# Mutations in a minibinder against a bacterial DUF4326 domain-containing protein

The target is a bacterial DUF4326 domain-containing protein.

Target sequence: MTPRRVQLSRAKGWRMPADTVKVDRSTKWGNPYGDRDTERSWRSAAVEAFRLENHRRDPSDFSELRGKNLACWCPLDQPCHADVLLQLANATG

Starting binder sequence: SLERLARRIFRKIFKILQKKSKQKPSEPLSAAISFLRFIDSLVEQGRERALEKVLSKLEGALKRAGRMSPQELVNFFRNTIRELQ

Predicted complex (target, then binder):
């Protein structure tokens, strides 16, 4: 029931789960600071830059993501701006 | 808004800096993040005049960014924080 990150895949048979929204760079939700050539140290900083740019935005800006899983190409064991979006869209406040 | 414009120009300079710094990324990245934290602090404090000055400095830097070295861009970020904090 708790919204989570989903890793996109091109593997045969993989399908995006129900109630899931893409937030990769092909969508308006992409991280403009991210780069596929980005090493891990830059990746964490790119995610922090994303957080600093978005954490003061009106919660209504993220309403379409509330309650949804968020899908991106990032490995689940690595930092991803999708983590920031999960927090912003689902904040209990 | 001033904040939105400043962040938009900063992103352009950040991408230029990122491309120029692929070999030695840590100092340029730290300086850029510090600058973002500085913008965030100005927003939190409601310092609109400081944001106007930040925007003006970013606009000037963007015009020069293609010809600036990574260290010159780092110095720009640090000097701007020092001047306006």
């Amino acid at each position: 029931m708790t919204p989570r990150r989903v890793q996109l895949s091109r593997a045969k048979g993989w399908r995006m789960p129900a109630d899931t929204v893409k937030v990769d760079r092909s969508t308006k939700w992409g991280n403009p600071y991210g780069d596929r050539d980005t090493e891990r140290s830059w990746r964490s900083a790119a995610v922090e830059a994303f957080r600093l740019e978005n954490h003061r935005r009106d919660p209504s800006d993220f309403s379409e993501l509330r309650g949804k899983n968020l899908a991106c190409w990032c490995p689940l064991d690595q930092p991803c701006h999708a983590d920031v979006l999960l927090q912003l869209a689902n904040a209990t406040g | 808004s001033l904040e939105r414009l400043a962040r938009r120009i900063f992103r352009k300079i950040f991408k230029i800096l990122q491309k120029k710094s692929k070999q030695k990324p840590s100092e340029p990245l730290s300086a850029a993040i510090s600058f973002l934290r500085f913008i965030d602090s100005l927003v939190e404090q409601g310092r609109e005049r400081a944001l106007e000055k930040v925007l003006s400095k970013l606009e000037g830097a963007l015009k020069r960014a293609g010809r600036m070295s990574p260290q010159e861009l780092v110095n720009f970020f640090r000097n701007t924080i020092r001047e306006l904090q």

All structures and binding outcomes described here are computational predictions, not experimental measurements.

## Step 1: Asp40 to Leu

Mutating binder Asp40 to Leu decreases predicted affinity. From helix 2, the aspartate forms a hydrogen bond to target His55 and a salt bridge with Arg56. Leucine can do neither and keeps only the packing against target Leu52. The lost polar contacts are the likely cause, although the pose also shifts.

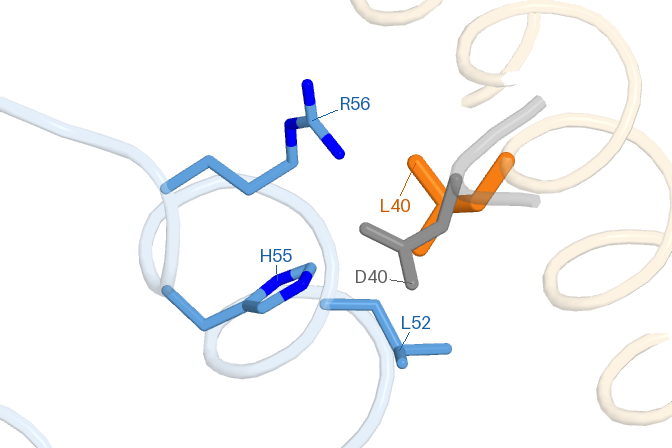
Asp40 to Leu, with the old side chain gray, the new one orange, and target Leu52, His55 and Arg56 blue. Dashes in these pictures mark polar contacts in a single prediction; the text counts only contacts that most of the models share.

## Step 2: Lys22 to Asn

With Lys22 to Asn, predicted binding is essentially unchanged. Neither side chain at this binder loop position touches the target consistently. The starting design remains the running best.

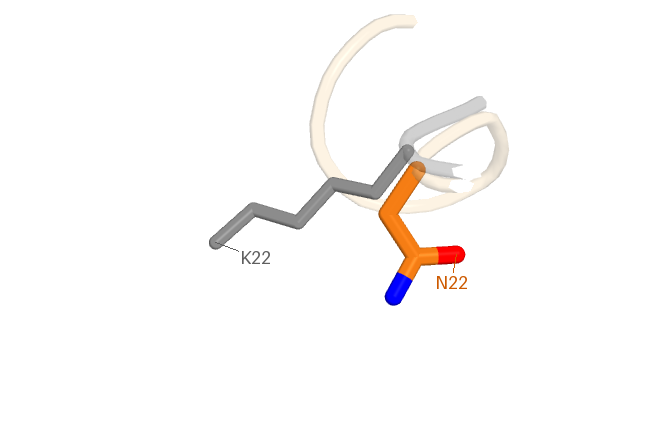
Lys22 to Asn, with the old binder overlaid on the new pose and no target residue close enough to draw.

## Step 3: Leu29 to Glu

Leu29 to Glu improves predicted binding and gives a new running best. In binder helix 2, leucine lies against target Trp42 and Ala45. Glutamate preserves that packing, reaches Ser41 and hydrogen-bonds to the Ala45 backbone. A carboxylate plausibly suits this site because the first turn of a helix exposes backbone NH groups.

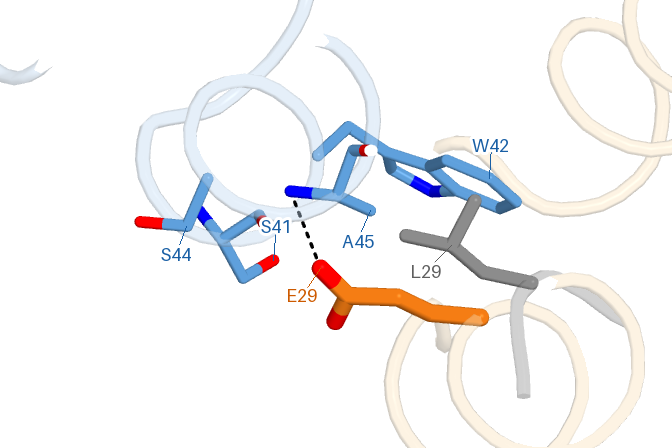
Leu29 to Glu beside target Ser41, Trp42, Ser44 and Ala45.

## Step 4: Ser21 to Ile, Glu44 to Ser, Leu62 to Glu

Combining Ser21 to Ile, Glu44 to Ser and Leu62 to Glu increases predicted affinity, and all three are carried forward. In the binder loop, Ser21 only grazes target Trp42, whereas Ile21 rests against Asp37. In helix 2, Ser44 replaces packing and a salt bridge with a hydrogen bond to target Arg56. Position 62, in helix 3, has no lasting target contact in either form.

Elsewhere, binder Phe10 gains target Ala49 and Leu52, binder Phe14 gains target Ala45, and binder Arg11 loses its salt bridge with target Glu53. This step alone cannot assign credit.

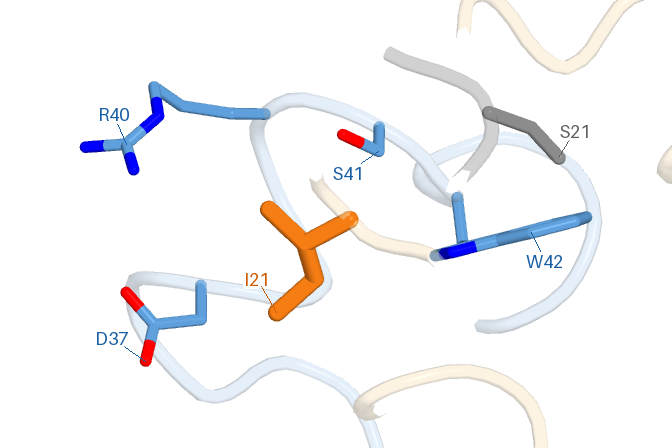
Ser21 to Ile near target Asp37, Arg40, Ser41 and Trp42, with the old binder overlaid on the new pose.

## Step 5: Ile21 to Ser, Glu29 to Leu, Ser44 to Glu

The variant with Ile21 to Ser, Glu29 to Leu and Ser44 to Glu ranks about level with the running best and is not kept. Binder Ser21 touches target Thr38 instead of Asp37, and binder Glu44 hardly reaches Arg56. Leu29 gives up the hydrogen bonds that Glu29 now makes to the target backbone at Arg43, Ser44 and Ala45, so these appear dispensable.

This variant differs from the start only by Leu62 to Glu, which suggests that Glu62 is beneficial. The contacts do not explain why.

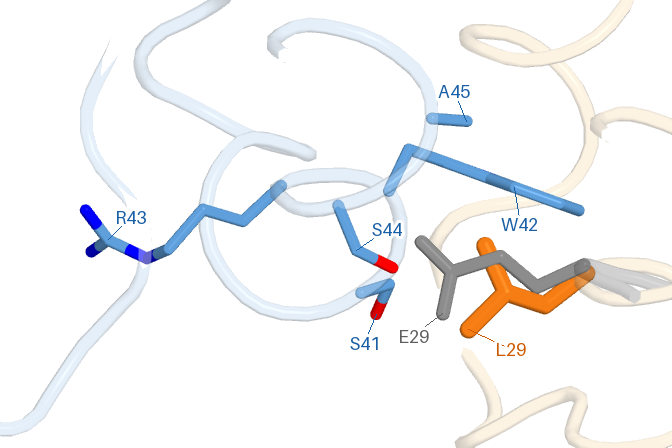
Glu29 to Leu beside target Ser41 through Ala45.

## Step 6: Val43 to Lys

Val43 to Lys leaves predicted affinity about the same and is not adopted. The helix 2 valine only brushes target Arg56, while lysine brings a like charge close to it. Binder Asp40 and Ser44 lose hydrogen bonds and binder Arg37 gains packing against target Leu52, with no clear net effect.

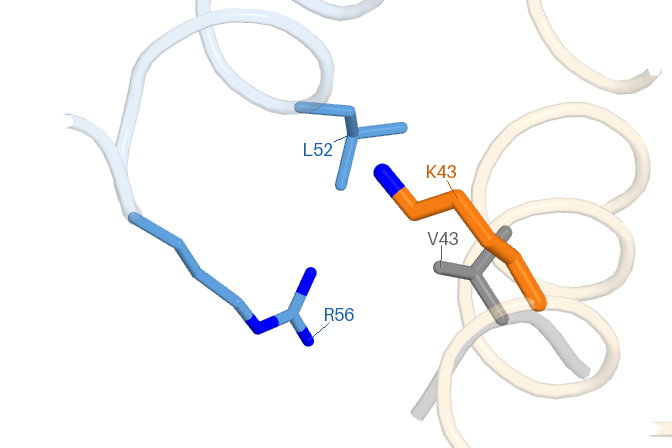
Val43 to Lys near target Leu52 and Arg56.

## Step 7: Arg7 to Leu, Leu17 to Phe, Ile33 to Val

Together, Arg7 to Leu, Leu17 to Phe and Ile33 to Val make a far poorer predicted binder. In helix 1, Leu7 retains contact with target Glu53 and adds Tyr33 and Leu52. Phe17 still lies against target Trp42 but lacks the backbone hydrogen bond that Leu17 makes to it. In helix 2, the smaller Val33 keeps target Ala45 and loses Ser44. A looser fit along this target helix may be responsible, but no mutation is isolated.

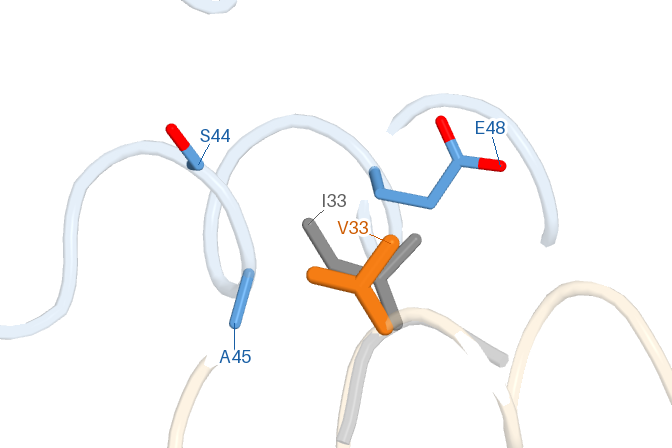
Ile33 to Val beside target Ser44, Ala45 and Glu48.

## Step 8: Ile21 to Ala

Predicted binding is about the same after Ile21 to Ala, and isoleucine stays. The loop residue trades packing against target Asp37 for a hydrogen bond from its backbone to Ser41, so a large side chain seems unnecessary here.

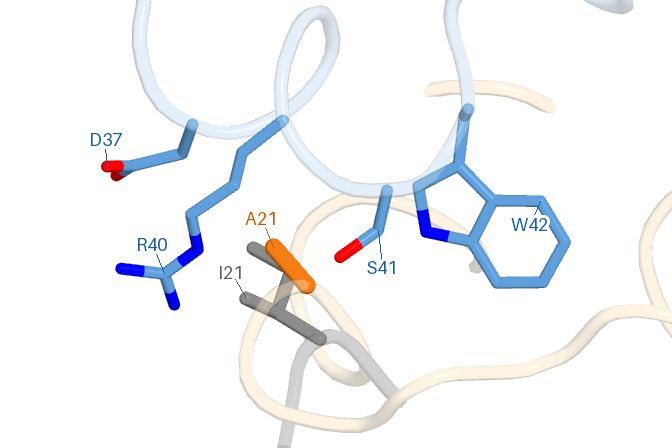
Ile21 to Ala near target Asp37, Arg40, Ser41 and Trp42.

## Step 9: Phe14 to Arg

Predicted affinity decreases sharply with Phe14 to Arg. The helix 1 ring covers a nonpolar patch formed by target Tyr33, Ala45, Ala46 and Ala49. Arginine touches only Pro32 and Tyr33, and binder Leu17, Pro25 and Pro28 lose interactions with target Trp42. A flexible, charged side chain is probably a poor match for a surface lined with alanine methyl groups.

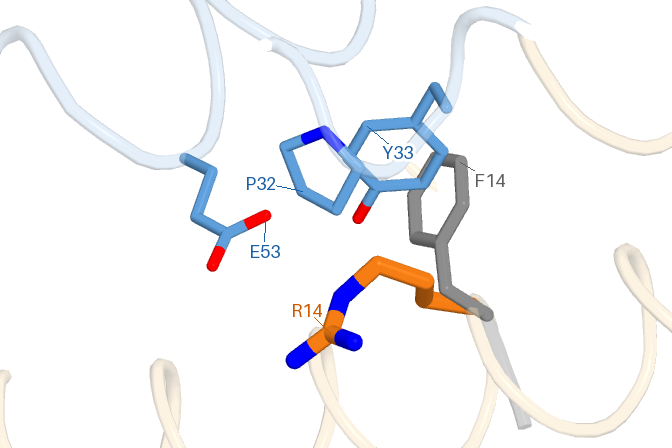
Phe14 to Arg near target Pro32, Tyr33 and Glu53, with the old binder overlaid on the new pose.

## Step 10: Phe10 to Tyr, Leu17 to Asp, Gln18 to Tyr

Phe10 to Tyr, Leu17 to Asp and Gln18 to Tyr, all in helix 1, leave the ranking essentially unchanged and are not kept. Tyr10 holds on to target Tyr33 and Leu52 but not Ala49. Asp17 loses contact with target Trp42, while Tyr18 leaves target Asp35 and Thr38 to pack against and hydrogen-bond to that tryptophan. One change may offset the other.

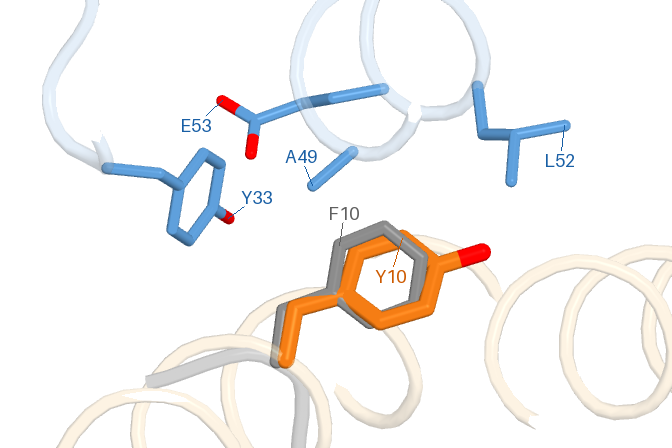
Phe10 to Tyr among target Tyr33, Ala49, Leu52 and Glu53.

## Step 11: Pro25 to Thr, Ser44 to Glu, Glu62 to Leu

A design carrying Pro25 to Thr, Ser44 to Glu and Glu62 to Leu ranks lower than the running best. Thr25 loses the loop's contact with target Ser41 and Trp42, Glu44 restores the salt bridge with target Arg56, and Leu62 stays off the interface. Binder Arg11 regains target Glu53, while binder Phe10 and Phe14 lose the packing acquired in step 4. The result fits a benefit from Glu62 without isolating it.

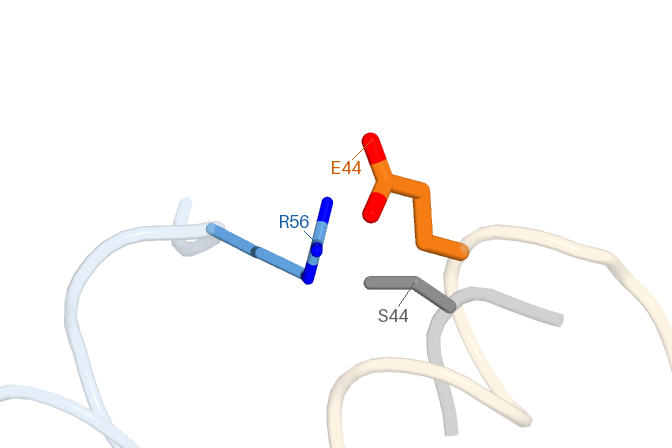
Binder Ser44 to Glu beside target Arg56.

## Step 12: Leu36 to Met

Leu36 to Met has no clear effect on predicted affinity, and leucine is retained. Both helix 2 side chains sit against target Ala45 and Ala49, consistent with their similar size and nonpolar character.

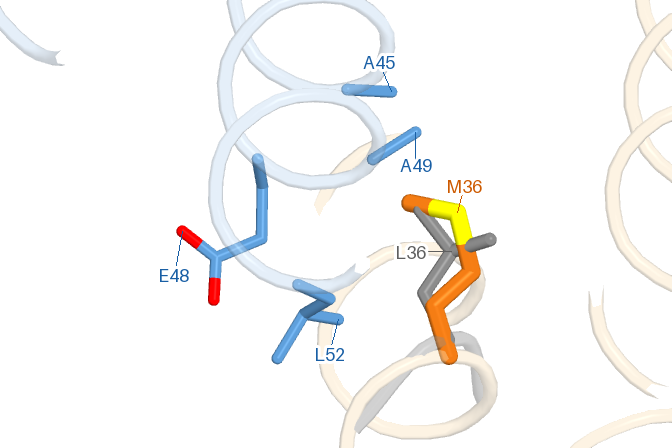
Leu36 to Met facing target Ala45, Glu48, Ala49 and Leu52.

## Step 13: Arg37 to Ala

The Arg37 to Ala variant is a comparable predicted binder and is not carried forward. The helix 2 arginine forms a salt bridge with target Glu48 but also lies near the positive Arg51. Alanine, which only skims target Leu52, removes both attraction and repulsion, and these may roughly cancel.

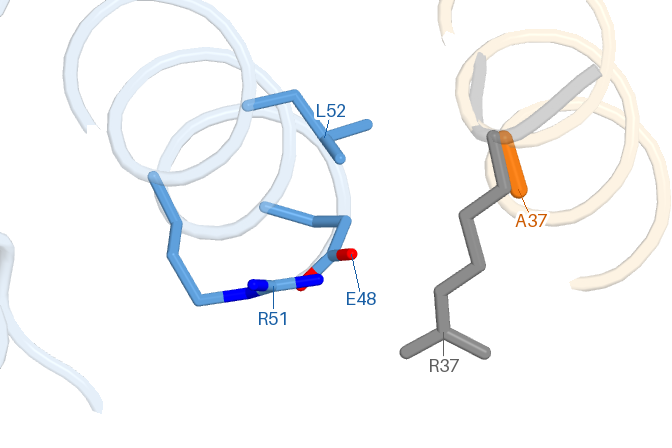
Arg37 to Ala near target Glu48, Arg51 and Leu52.

## Step 14: Pro25 to Thr

On its own, Pro25 to Thr leaves predicted binding about unchanged, so proline stays. The position again loses target Ser41 and Trp42, but binder Gln23 now meets the tryptophan and may compensate. This mutation alone is therefore unlikely to explain step 11.

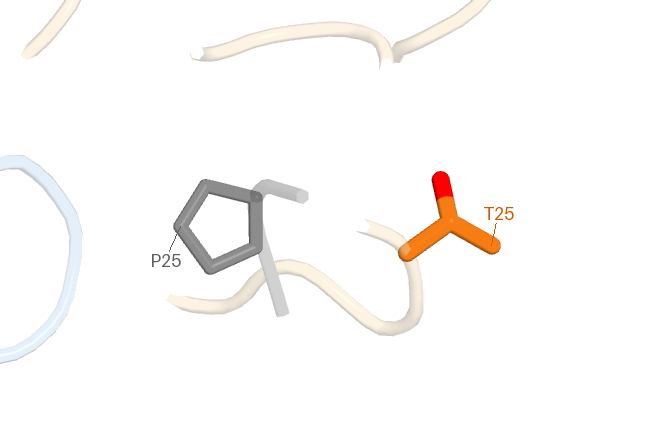
Pro25 to Thr, with the old binder overlaid on the new pose and no target residue close enough to draw.

## Step 15: Pro25 to Thr, Glu29 to Leu, Leu51 to Val

Predicted binding is reduced when Pro25 to Thr, Glu29 to Leu and Leu51 to Val are combined. Thr25 leaves the interface, and Leu29 touches target Ser41 and Trp42 without the glutamate's hydrogen bonds. Binder position 51, in helix 3, has no persistent target contact before or after. The first two mutations are tolerated in other variants, so the cost may come from pairing them or from an effect of Val51 on the binder's fold.

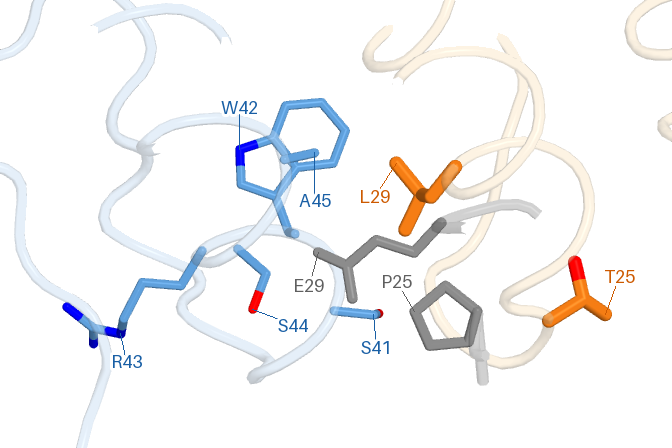
Glu29 to Leu and Pro25 to Thr beside target Ser41 through Ala45.

## Step 16: Gln18 to Asp

Gln18 to Asp ranks about the same as the running best and is not kept. The helix 1 glutamine hydrogen-bonds to target Asp35 and touches Thr38, whereas aspartate has only marginal contact with Trp42. The glutamine's contacts appear to contribute little.

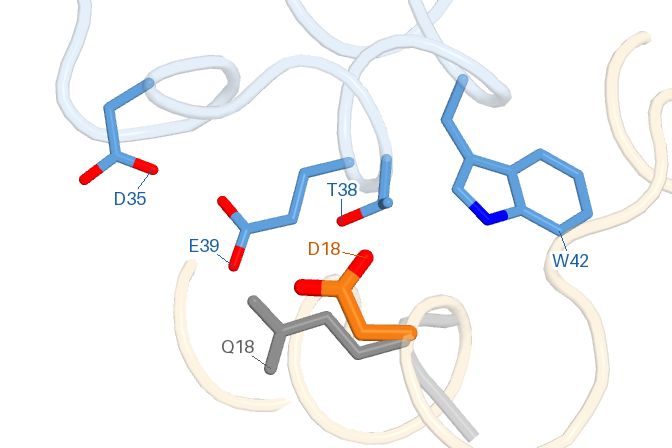
Gln18 to Asp near target Asp35, Thr38, Glu39 and Trp42.

## Step 17: Pro28 to Met

Predicted affinity holds roughly steady with Pro28 to Met, and proline is retained. Either helix 2 residue offers a nonpolar surface to target Trp42. Binder Pro25 loses its target contacts without evident cost.

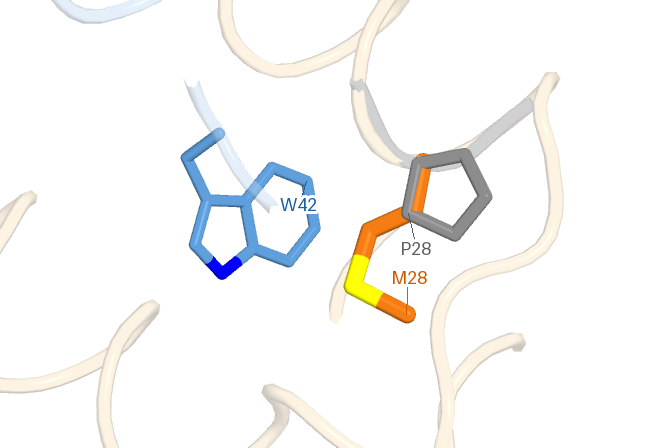
Pro28 to Met against target Trp42.

## The resulting design

The best design overall comes from step 4 and ranks far higher than the start. It carries Ser21 to Ile, Leu29 to Glu, Glu44 to Ser and Leu62 to Glu, and its interface is predicted with confidence.

Final binder sequence: SLERLARRIFRKIFKILQKKIKQKPSEPESAAISFLRFIDSLVSQGRERALEKVLSKLEGAEKRAGRMSPQELVNFFRNTIRELQ

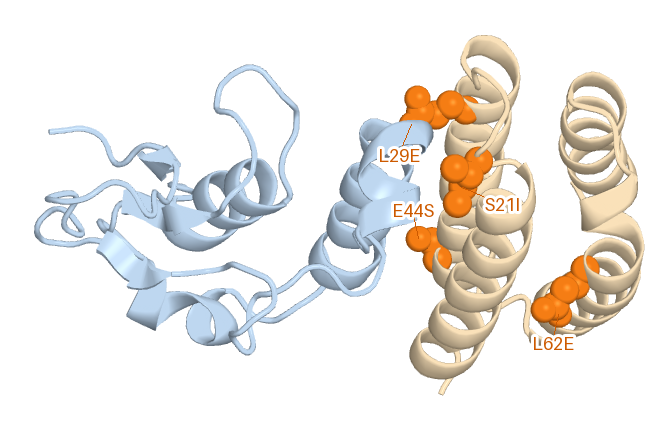
The final complex, with the target pale blue, the binder pale orange and side chains that differ from the start as orange spheres.

## What the predictions favor against this target

The predictions favor nonpolar coverage of target Tyr33, Ala45, Ala46, Ala49 and Leu52. Binder Phe14 has the clearest support, flanked by an aromatic residue at position 10, Ile33, and leucine or methionine at 36. They also favor a carboxylate at binder position 40, facing target His55 and Arg56. Target Trp42 is covered by binder positions 17, 25, 28 and 29, although its partners can vary.

Glutamate at binder position 29 improves predicted binding in the starting design but is not essential in every background. Glutamate at 62 appears preferable to leucine despite lying outside the interface. Positions 18, 21, 22, 37 and 43 tolerate the single mutations tried.

The predictions argue against arginine at position 14 and leucine at 40. They also disfavor Leu7 with Phe17 and Val33, Thr25 with Glu44 and Leu62, and Thr25 with Leu29 and Val51, although no single mutation in these sets can be blamed.